The target is a Clan AA aspartic protease from a Chloroflexota bacterium: MVREDSVMGIFSVEISIGDIERRQWVDLSATVDTGGFMMSIPGSLLQAIEVTPTFTENVRMADGRTRTLDVGHVWLKLNGREVITYVAFNDDYTTPLLGSLALETLRMYVDPVEQRLLPMDSIPL

The starting binder is a nanobody (both chains are numbered sequentially, with no antibody scheme): QVQLVESGGGLVQAGDSLTLSCAASGRTSSIVLMGWFRQHPGKEREFVASIGARNGATYYADSVKGRFTISRDDVKNMVYLQMNSLKPEDTAVYYCAALGPGSRTTPDSIYAYWGQGTQVTVSS

Backbone model:
């Protein structure tokens, strides 16, 4: 498959998503997509664990069209790190995506050669 | 582990109604989300409807909104899909699916548990 504007190393990681009050957690496989900004999850799952959208964003799809998506907040666990980050409510049959905002909030980056996430152990101020 | 068994499929005429049932067994208390998918001949599976196992929140594909209703009975561990105003284009194998804690998703879906499917055929 030829990936337009993609970087090498698109791969999947195991994550856990939780509601803000930490009452419900779901384990998922998510595709790392550094070409995307915001993490996105099927809206049906987010609603089922009581994640409430708080605002909307206009997003540019790969085909150039603009869509408006609901956005909310979740706890995200990955590789022993846990942060609150934004999540877009995506179509219900789509694969969970982990975008650059979530990776930066987790202080992780992509190793495209080994297709894995590495920690940022030195934080610039 | 969760096992899902669909029933209620069959041959009906356009305009008829039909109710599909999905019986869940095993560790059903850990289910977070239940859903229905369908697969038309020669096509990939597509989402139909879902319901949250705790809060009952429902979600529908645009193609069935207003015609189909998903519901559940927690005492019986059953999920239902009421299909009204059926059209020949609704002809498909319908699958029940579930997601729960400890599930592992496939690359193409968040749902880890699937039933065997039930055929719905709508003749014109």
């Amino acid at each position: 498959m030829v990936r337009e504007d993609s970087v090498m190393g698109i791969f999947s990681v195991e994550i856990s998503i939780g509601d803000i009050e930490r009452r419900q957690w779901v384990d998922l496989s998510a595709t790392v997509d550094t070409g995307g900004f915001m993490m996105s999850i099927p809206g049906s799952l987010l609603q089922a664990i009581e994640v409430t959208p708080t605002f909307t964003e206009n997003v540019r799809m790969a085909d150039g069209r603009t869509r408006t998506l609901d956005v909310g907040h979740v706890w995200l666990k990955l590789n022993g790190r846990e942060v609150i980050t934004y999540v877009a409510f995506n179509d219900d049959y789509t694969t969970p995506l982990l975008g650059s905002l979530a990776l930066e909030t987790l202080r992780m980056y992509v190793d495209p050669v080994e297709q894995r996430l590495l920690p940022m152990d030195s934080i610039p101020l | 582990q969760v096992q899902l068994v669909e029933s209620g499929g069959g041959l009906v005429q356009a305009g008829d109604s039909l109710t599909l049932s999905c019986a869940a067994s095993g560790r059903t208390s850990s289910i977070v989300l239940m859903g229905w998918f369908r697969q038309h001949p020669g096509k990939e599976r597509e989402f139909v409807a879902s319901i949250g196992a705790r809060n009952g929140a429902t979600y529908y594909a645009d193609s069935v909104k207003g015609r189909f209703t998903i519901s559940r009975d927690d005492v019986k561990n059953m999920v239902y899909l009421q299909m009204n105003s059926l059209k020949p284009e609704d002809t498909a194998v319908y699958y029940c699916a579930a997601l729960g804690p400890g599930s592992r998703t496939t690359p193409d879906s968040i749902y880890a548990y699937w039933g065997q499917g039930t055929q719905v055929t709508v003749s014109s």

All structures and binding outcomes here are computed predictions, with no experiments behind them.

The first mutant was N55K/G102P. The binder's N55, in CDR2, hydrogen-bonded to the backbone of target Q47 and lay against A48 and E50, while G102 in CDR3 had no consistent partner. The effect on predicted binding was strongly detrimental, so the starting design stayed. The mutant could not be placed reliably on the target. Lysine may be too long to reproduce asparagine's hydrogen bond, or proline may have distorted the loop.

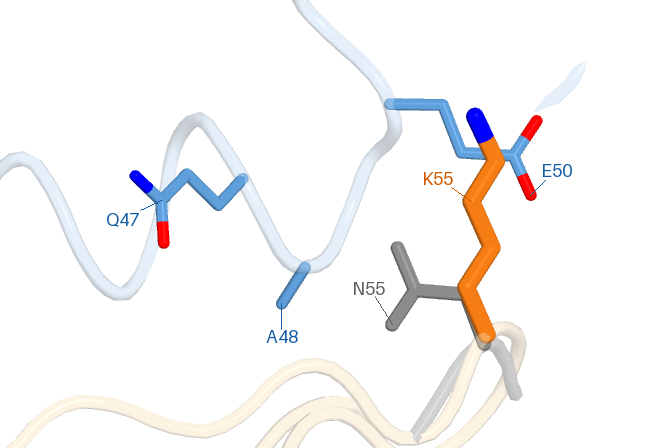
N55K overlaid on the earlier pose, with the old side chain gray, the new one orange and target Q47, A48 and E50 blue. Dashes in these pictures mark polar contacts in a single prediction; the text counts only contacts that most of the models share.

R104K changed a CDR3 arginine that formed a salt bridge with target E14. It was predicted to be neutral for binding and was not kept. The lysine only grazed E14, which suggests that a fully formed salt bridge contributed little here.

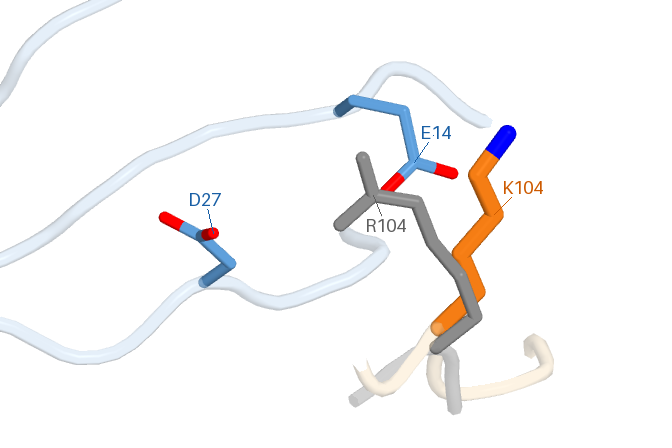
R104K beside target E14 and D27.

L99T/T106S/S109T altered CDR3, where L99 rested on target V26 and L45 and the other two residues had no lasting contacts. This mutant's predicted engagement with the target intensified, making it the best design so far. T99 only brushed L45, T109 brushed target T95, and S106 stayed free. Binder V32 now met L45, although binder T105 lost its hydrogen bond to the target's S29 backbone and binder I110 eased off L28. A smaller residue at 99 may have let CDR1 settle onto the hydrophobic patch, but no single mutation can be credited.

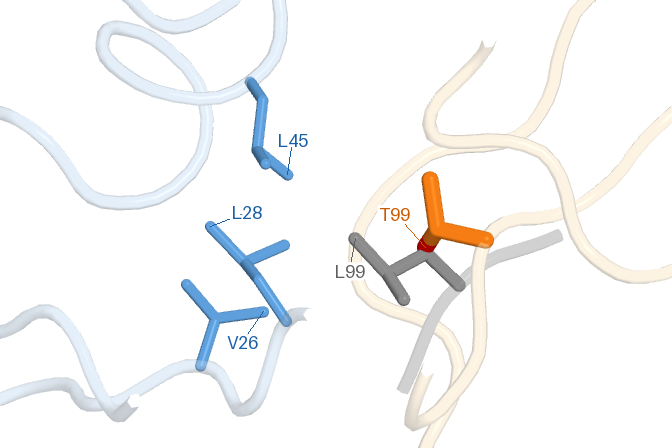
L99T with target V26, L28 and L45.

On that background came Y59L/G100L. Y59 in CDR2 leaned on target S44, and G100 in CDR3 lightly touched target D27. Judged against the best design so far, the effect was a large reduction in predicted binding, and the pair was dropped. No dependable complex emerged. Leucine might not fit where glycine had allowed a close approach, though the change at 59 could also have mattered.

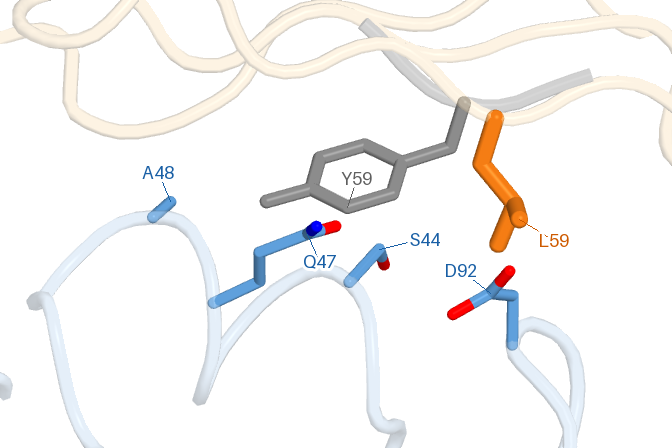
Y59L among target S44, Q47, A48 and D92.

N55W/G100D/S106R replaced the asparagine that bonded to target Q47 and contacted A48, the glycine next to target D27, and a serine with no regular partner. The binder was predicted to be far looser than the best design so far and was discarded. Its position on the target was uncertain. Plausible causes include crowding by tryptophan and repulsion between the new aspartate and D27.

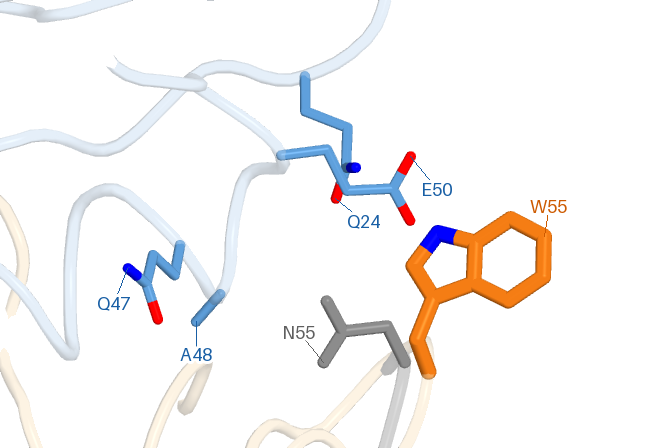
N55W overlaid on the earlier pose, near target Q24, Q47, A48 and E50.

D108S/T109R/Y111V changed CDR3 residues with only glancing contacts: D108 with target Y93, T94 and T95, T109 with T95, and Y111 with S44 and D92. The effect on computed binding was severely detrimental, and none was kept. There was no trustworthy bound arrangement, and such light contacts hardly explain the loss. These residues may help hold CDR3 in shape.

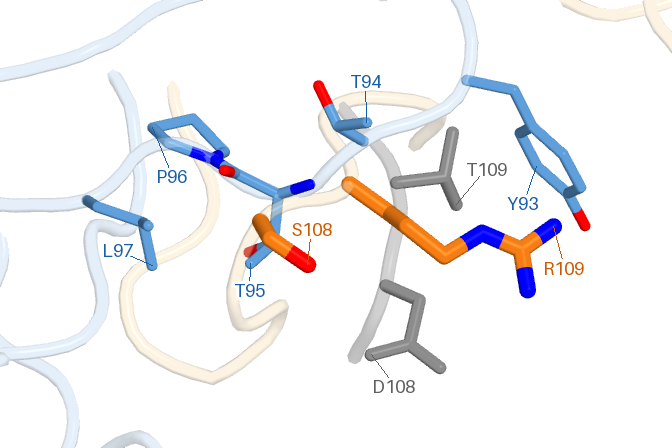
D108S and T109R overlaid on the earlier pose, along target Y93 to L97.

T109Q changed just the threonine that skimmed target T95. It came out unfavorable for predicted binding, so T109 stayed. The glutamine skimmed target Y93 instead. Trading one faint contact for another explains little, though a short side chain may suit this part of the loop.

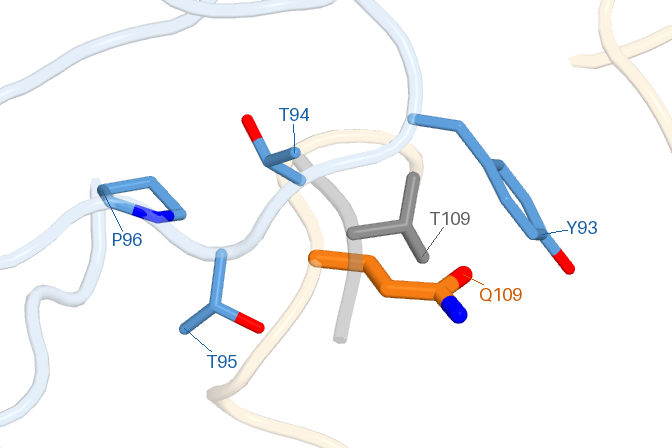
T109Q beside target Y93, T94, T95 and P96.

V32E/G52S/Y111W involved all three CDRs. V32 sat against target V26 and L45, G52 just reached A48, and Y111 grazed S44 and D92. Modelled engagement with the target faded sharply, and the mutant was set aside. It had no convincing placement. Burying a glutamate against hydrophobic side chains is usually costly, which makes V32E a suspect, but the added bulk at 52 or 111 could share the blame.

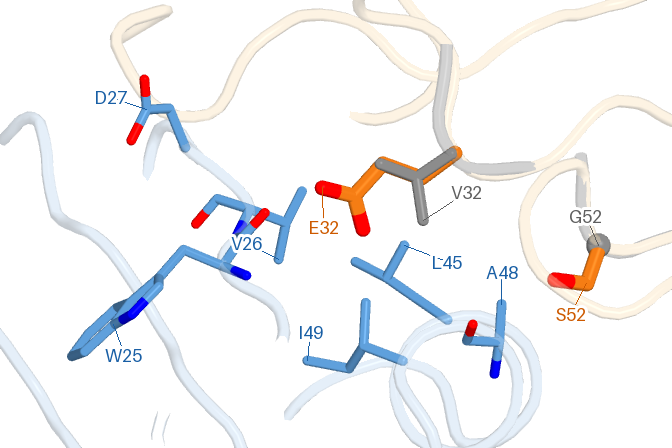
V32E and G52S overlaid on the earlier pose, with target V26, L45, A48 and I49.

P101R replaced a CDR3 proline in slight contact with target D27. Against the best design so far, the predicted effect on binding was an improvement, and it was carried forward. R101 lay against target W25, and binder G100 gained a backbone-to-backbone hydrogen bond with D27. In CDR1, V32 moved from target L45 to I49, and L33 picked up A48 as binder N55 let go of it. Arginine pairs well with aromatic rings, and removing proline probably freed the loop to align with the target strand.

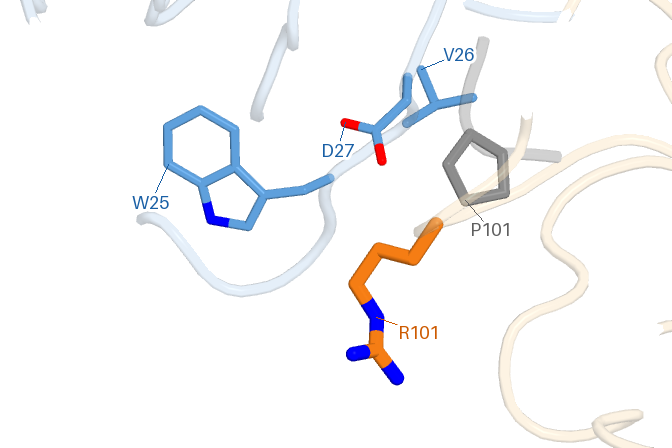
P101R with target W25, V26 and D27, the old binder overlaid on the new pose.

Next was T99G/G100V/I110V. T99 lightly touched target V26, D27 and L45, G100 held the backbone bond to D27, and I110 nestled among target L28, P42, L45 and P96. The binder was expected to be much looser than the best design so far, so all three were dropped. No reliable complex was found. Shortening I110 could leave a hydrophobic gap, while the other two mutations could bend the loop away from the strand.

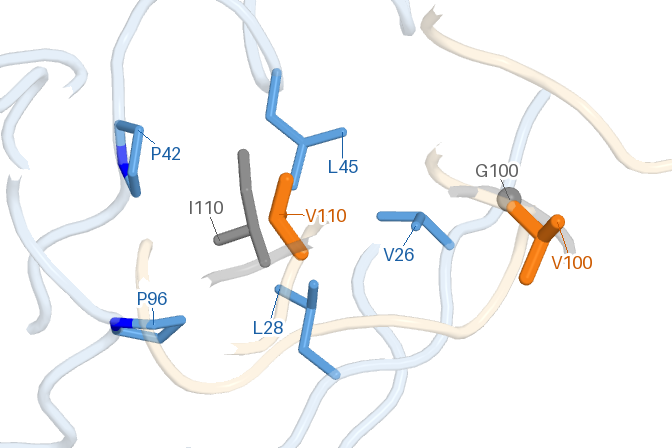
I110V and G100V overlaid on the earlier pose, with target V26, L28, P42, L45 and P96.

In A57F/G102R, the CDR2 alanine had rested on target Q47, and the CDR3 glycine had hydrogen-bonded through its backbone to target D27. The effect on predicted binding was favorable, and both were kept. F57 still lay on Q47, R102 only grazed D27, and binder Y59 gained contact with target G43. The backbone pairing with D27 passed from G100 to R101, which stopped leaning on W25, and binder V32 left I49. The ring may cover Q47 better, or the shifted pairing may suit the strand; the two cannot be separated here.

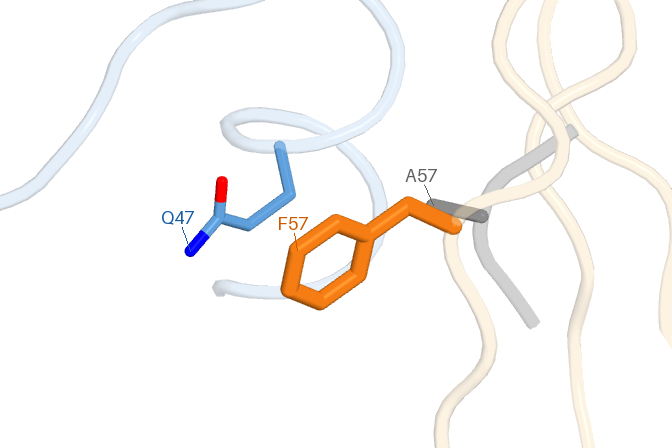
A57F next to target Q47.

G100A added a methyl group to a residue that now just brushed target V26. It was computed to be highly unfavorable for binding, and glycine stayed. The alanine made no consistent target contact, so contacts alone do not explain so large a loss. The loop probably needs backbone angles or tight spacing that only glycine allows, which also fits the earlier mutants carrying leucine, aspartate or valine here.

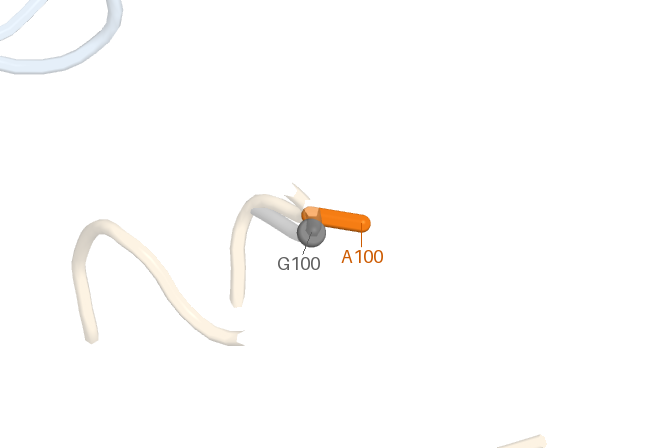
G100A, with the old binder overlaid on the new pose.

S50I/N55Y changed CDR2, where S50 grazed target S44 and N55 still bonded to the Q47 backbone. Predicted engagement with the target fell away steeply, and the pair was rejected. The binder had no well-defined position. Like lysine and tryptophan, tyrosine probably cannot stand in for the short amide, although N55 was never mutated alone.

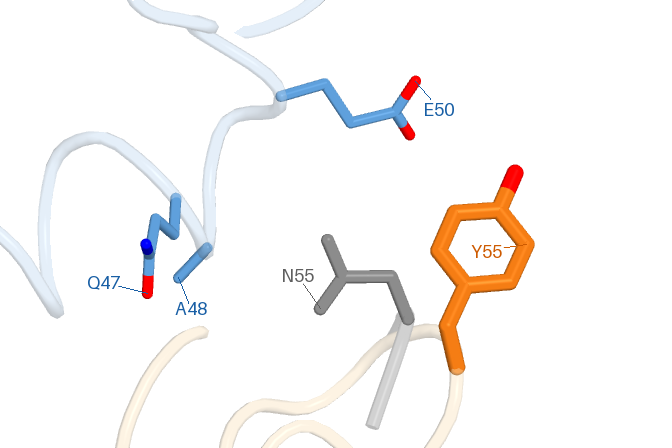
N55Y near target Q47, A48 and E50.

Y59T removed a CDR2 tyrosine that hydrogen-bonded to the backbone of target G43 and pressed against G43, S44, Q47 and D92. Relative to the best design so far, predicted binding improved, and the mutation was kept. T59 only lightly touched S44 and D92, so the contacts do not account for the gain. Perhaps the ring crowded this surface. The result also points to G100L as the likelier culprit in Y59L/G100L.

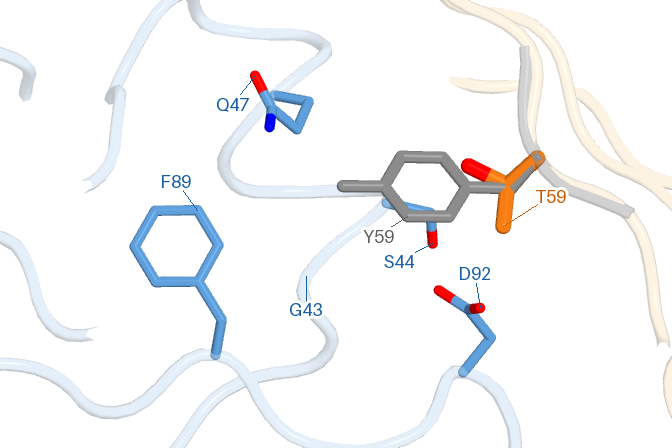
Y59T among target G43, S44, Q47, F89 and D92.

S103P replaced a CDR3 serine in faint contact with target D27. The binder was predicted to be looser than the best design so far, and serine stayed. P103 had no stable partner, and two hydrogen bonds to the target backbone disappeared: R101 to D27, and T105 to S29, which had re-formed by then. Binder V32 gained contact with L45, R54 a hydrogen bond to target Q24, and R101 a salt bridge with D27. Proline probably pulled the loop out of line with the strand, at a cost these side chains could not repay.

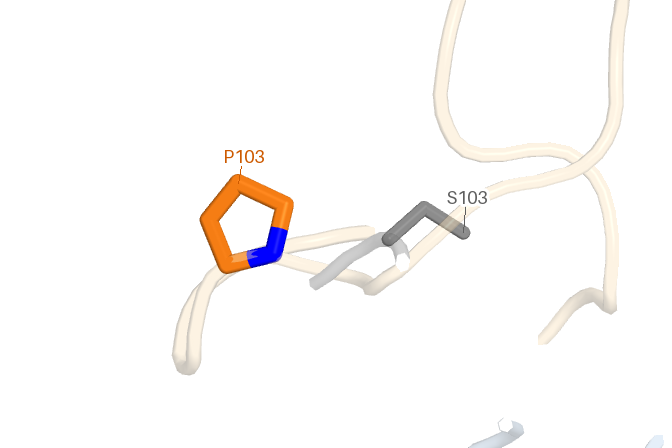
S103P, with the old binder overlaid on the new pose.

The best design overall was A57F/Y59T/L99T/P101R/G102R/T106S/S109T, with a confidently modelled interface and far better predicted binding than the start: QVQLVESGGGLVQAGDSLTLSCAASGRTSSIVLMGWFRQHPGKEREFVASIGARNGFTTYADSVKGRFTISRDDVKNMVYLQMNSLKPEDTAVYYCAATGRRSRTSPDTIYAYWGQGTQVTVSS

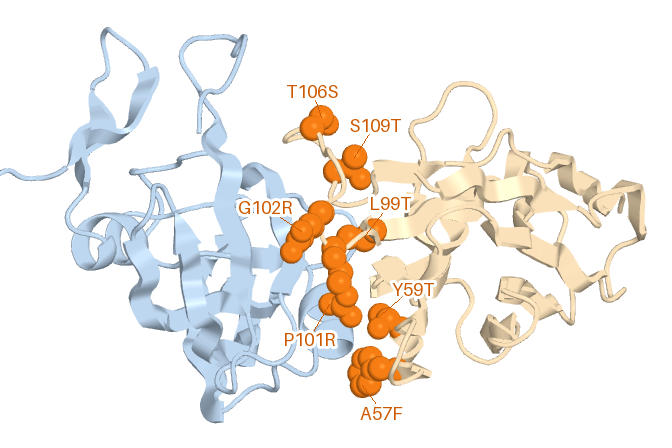
The final complex, with the target pale blue, the binder pale orange and the mutated side chains as orange spheres.

For this target, the predictions favor a CDR3 that hydrogen-bonds along the strand from W25 to S29. In the final model, binder R101 paired with the D27 backbone and bonded to Q24 and the W25 backbone, while T105 bonded to the S29 backbone. They also favor aliphatic side chains around target L45, with binder I110 covering L28, P42, L45 and P96, and L33 covering S44, L45 and A48. At target Q47, the preferred combination was a short amide at binder position 55 and an aromatic ring at 57. Framework F37 and F47 met target Y93 and D92, and binder P107 met S12, though these three and L33 were never varied.

The predictions further favor glycine at binder position 100, threonine over tyrosine at 59, and threonine over glutamine at 109, while 104 accepts either arginine or lysine. They argue against proline at 101 or 103, where it seems to hinder strand pairing. Less certainly, because those mutations came in groups, they also argue against proline at 102, large residues at 55, a negative charge at 32 and a shorter side chain at 110.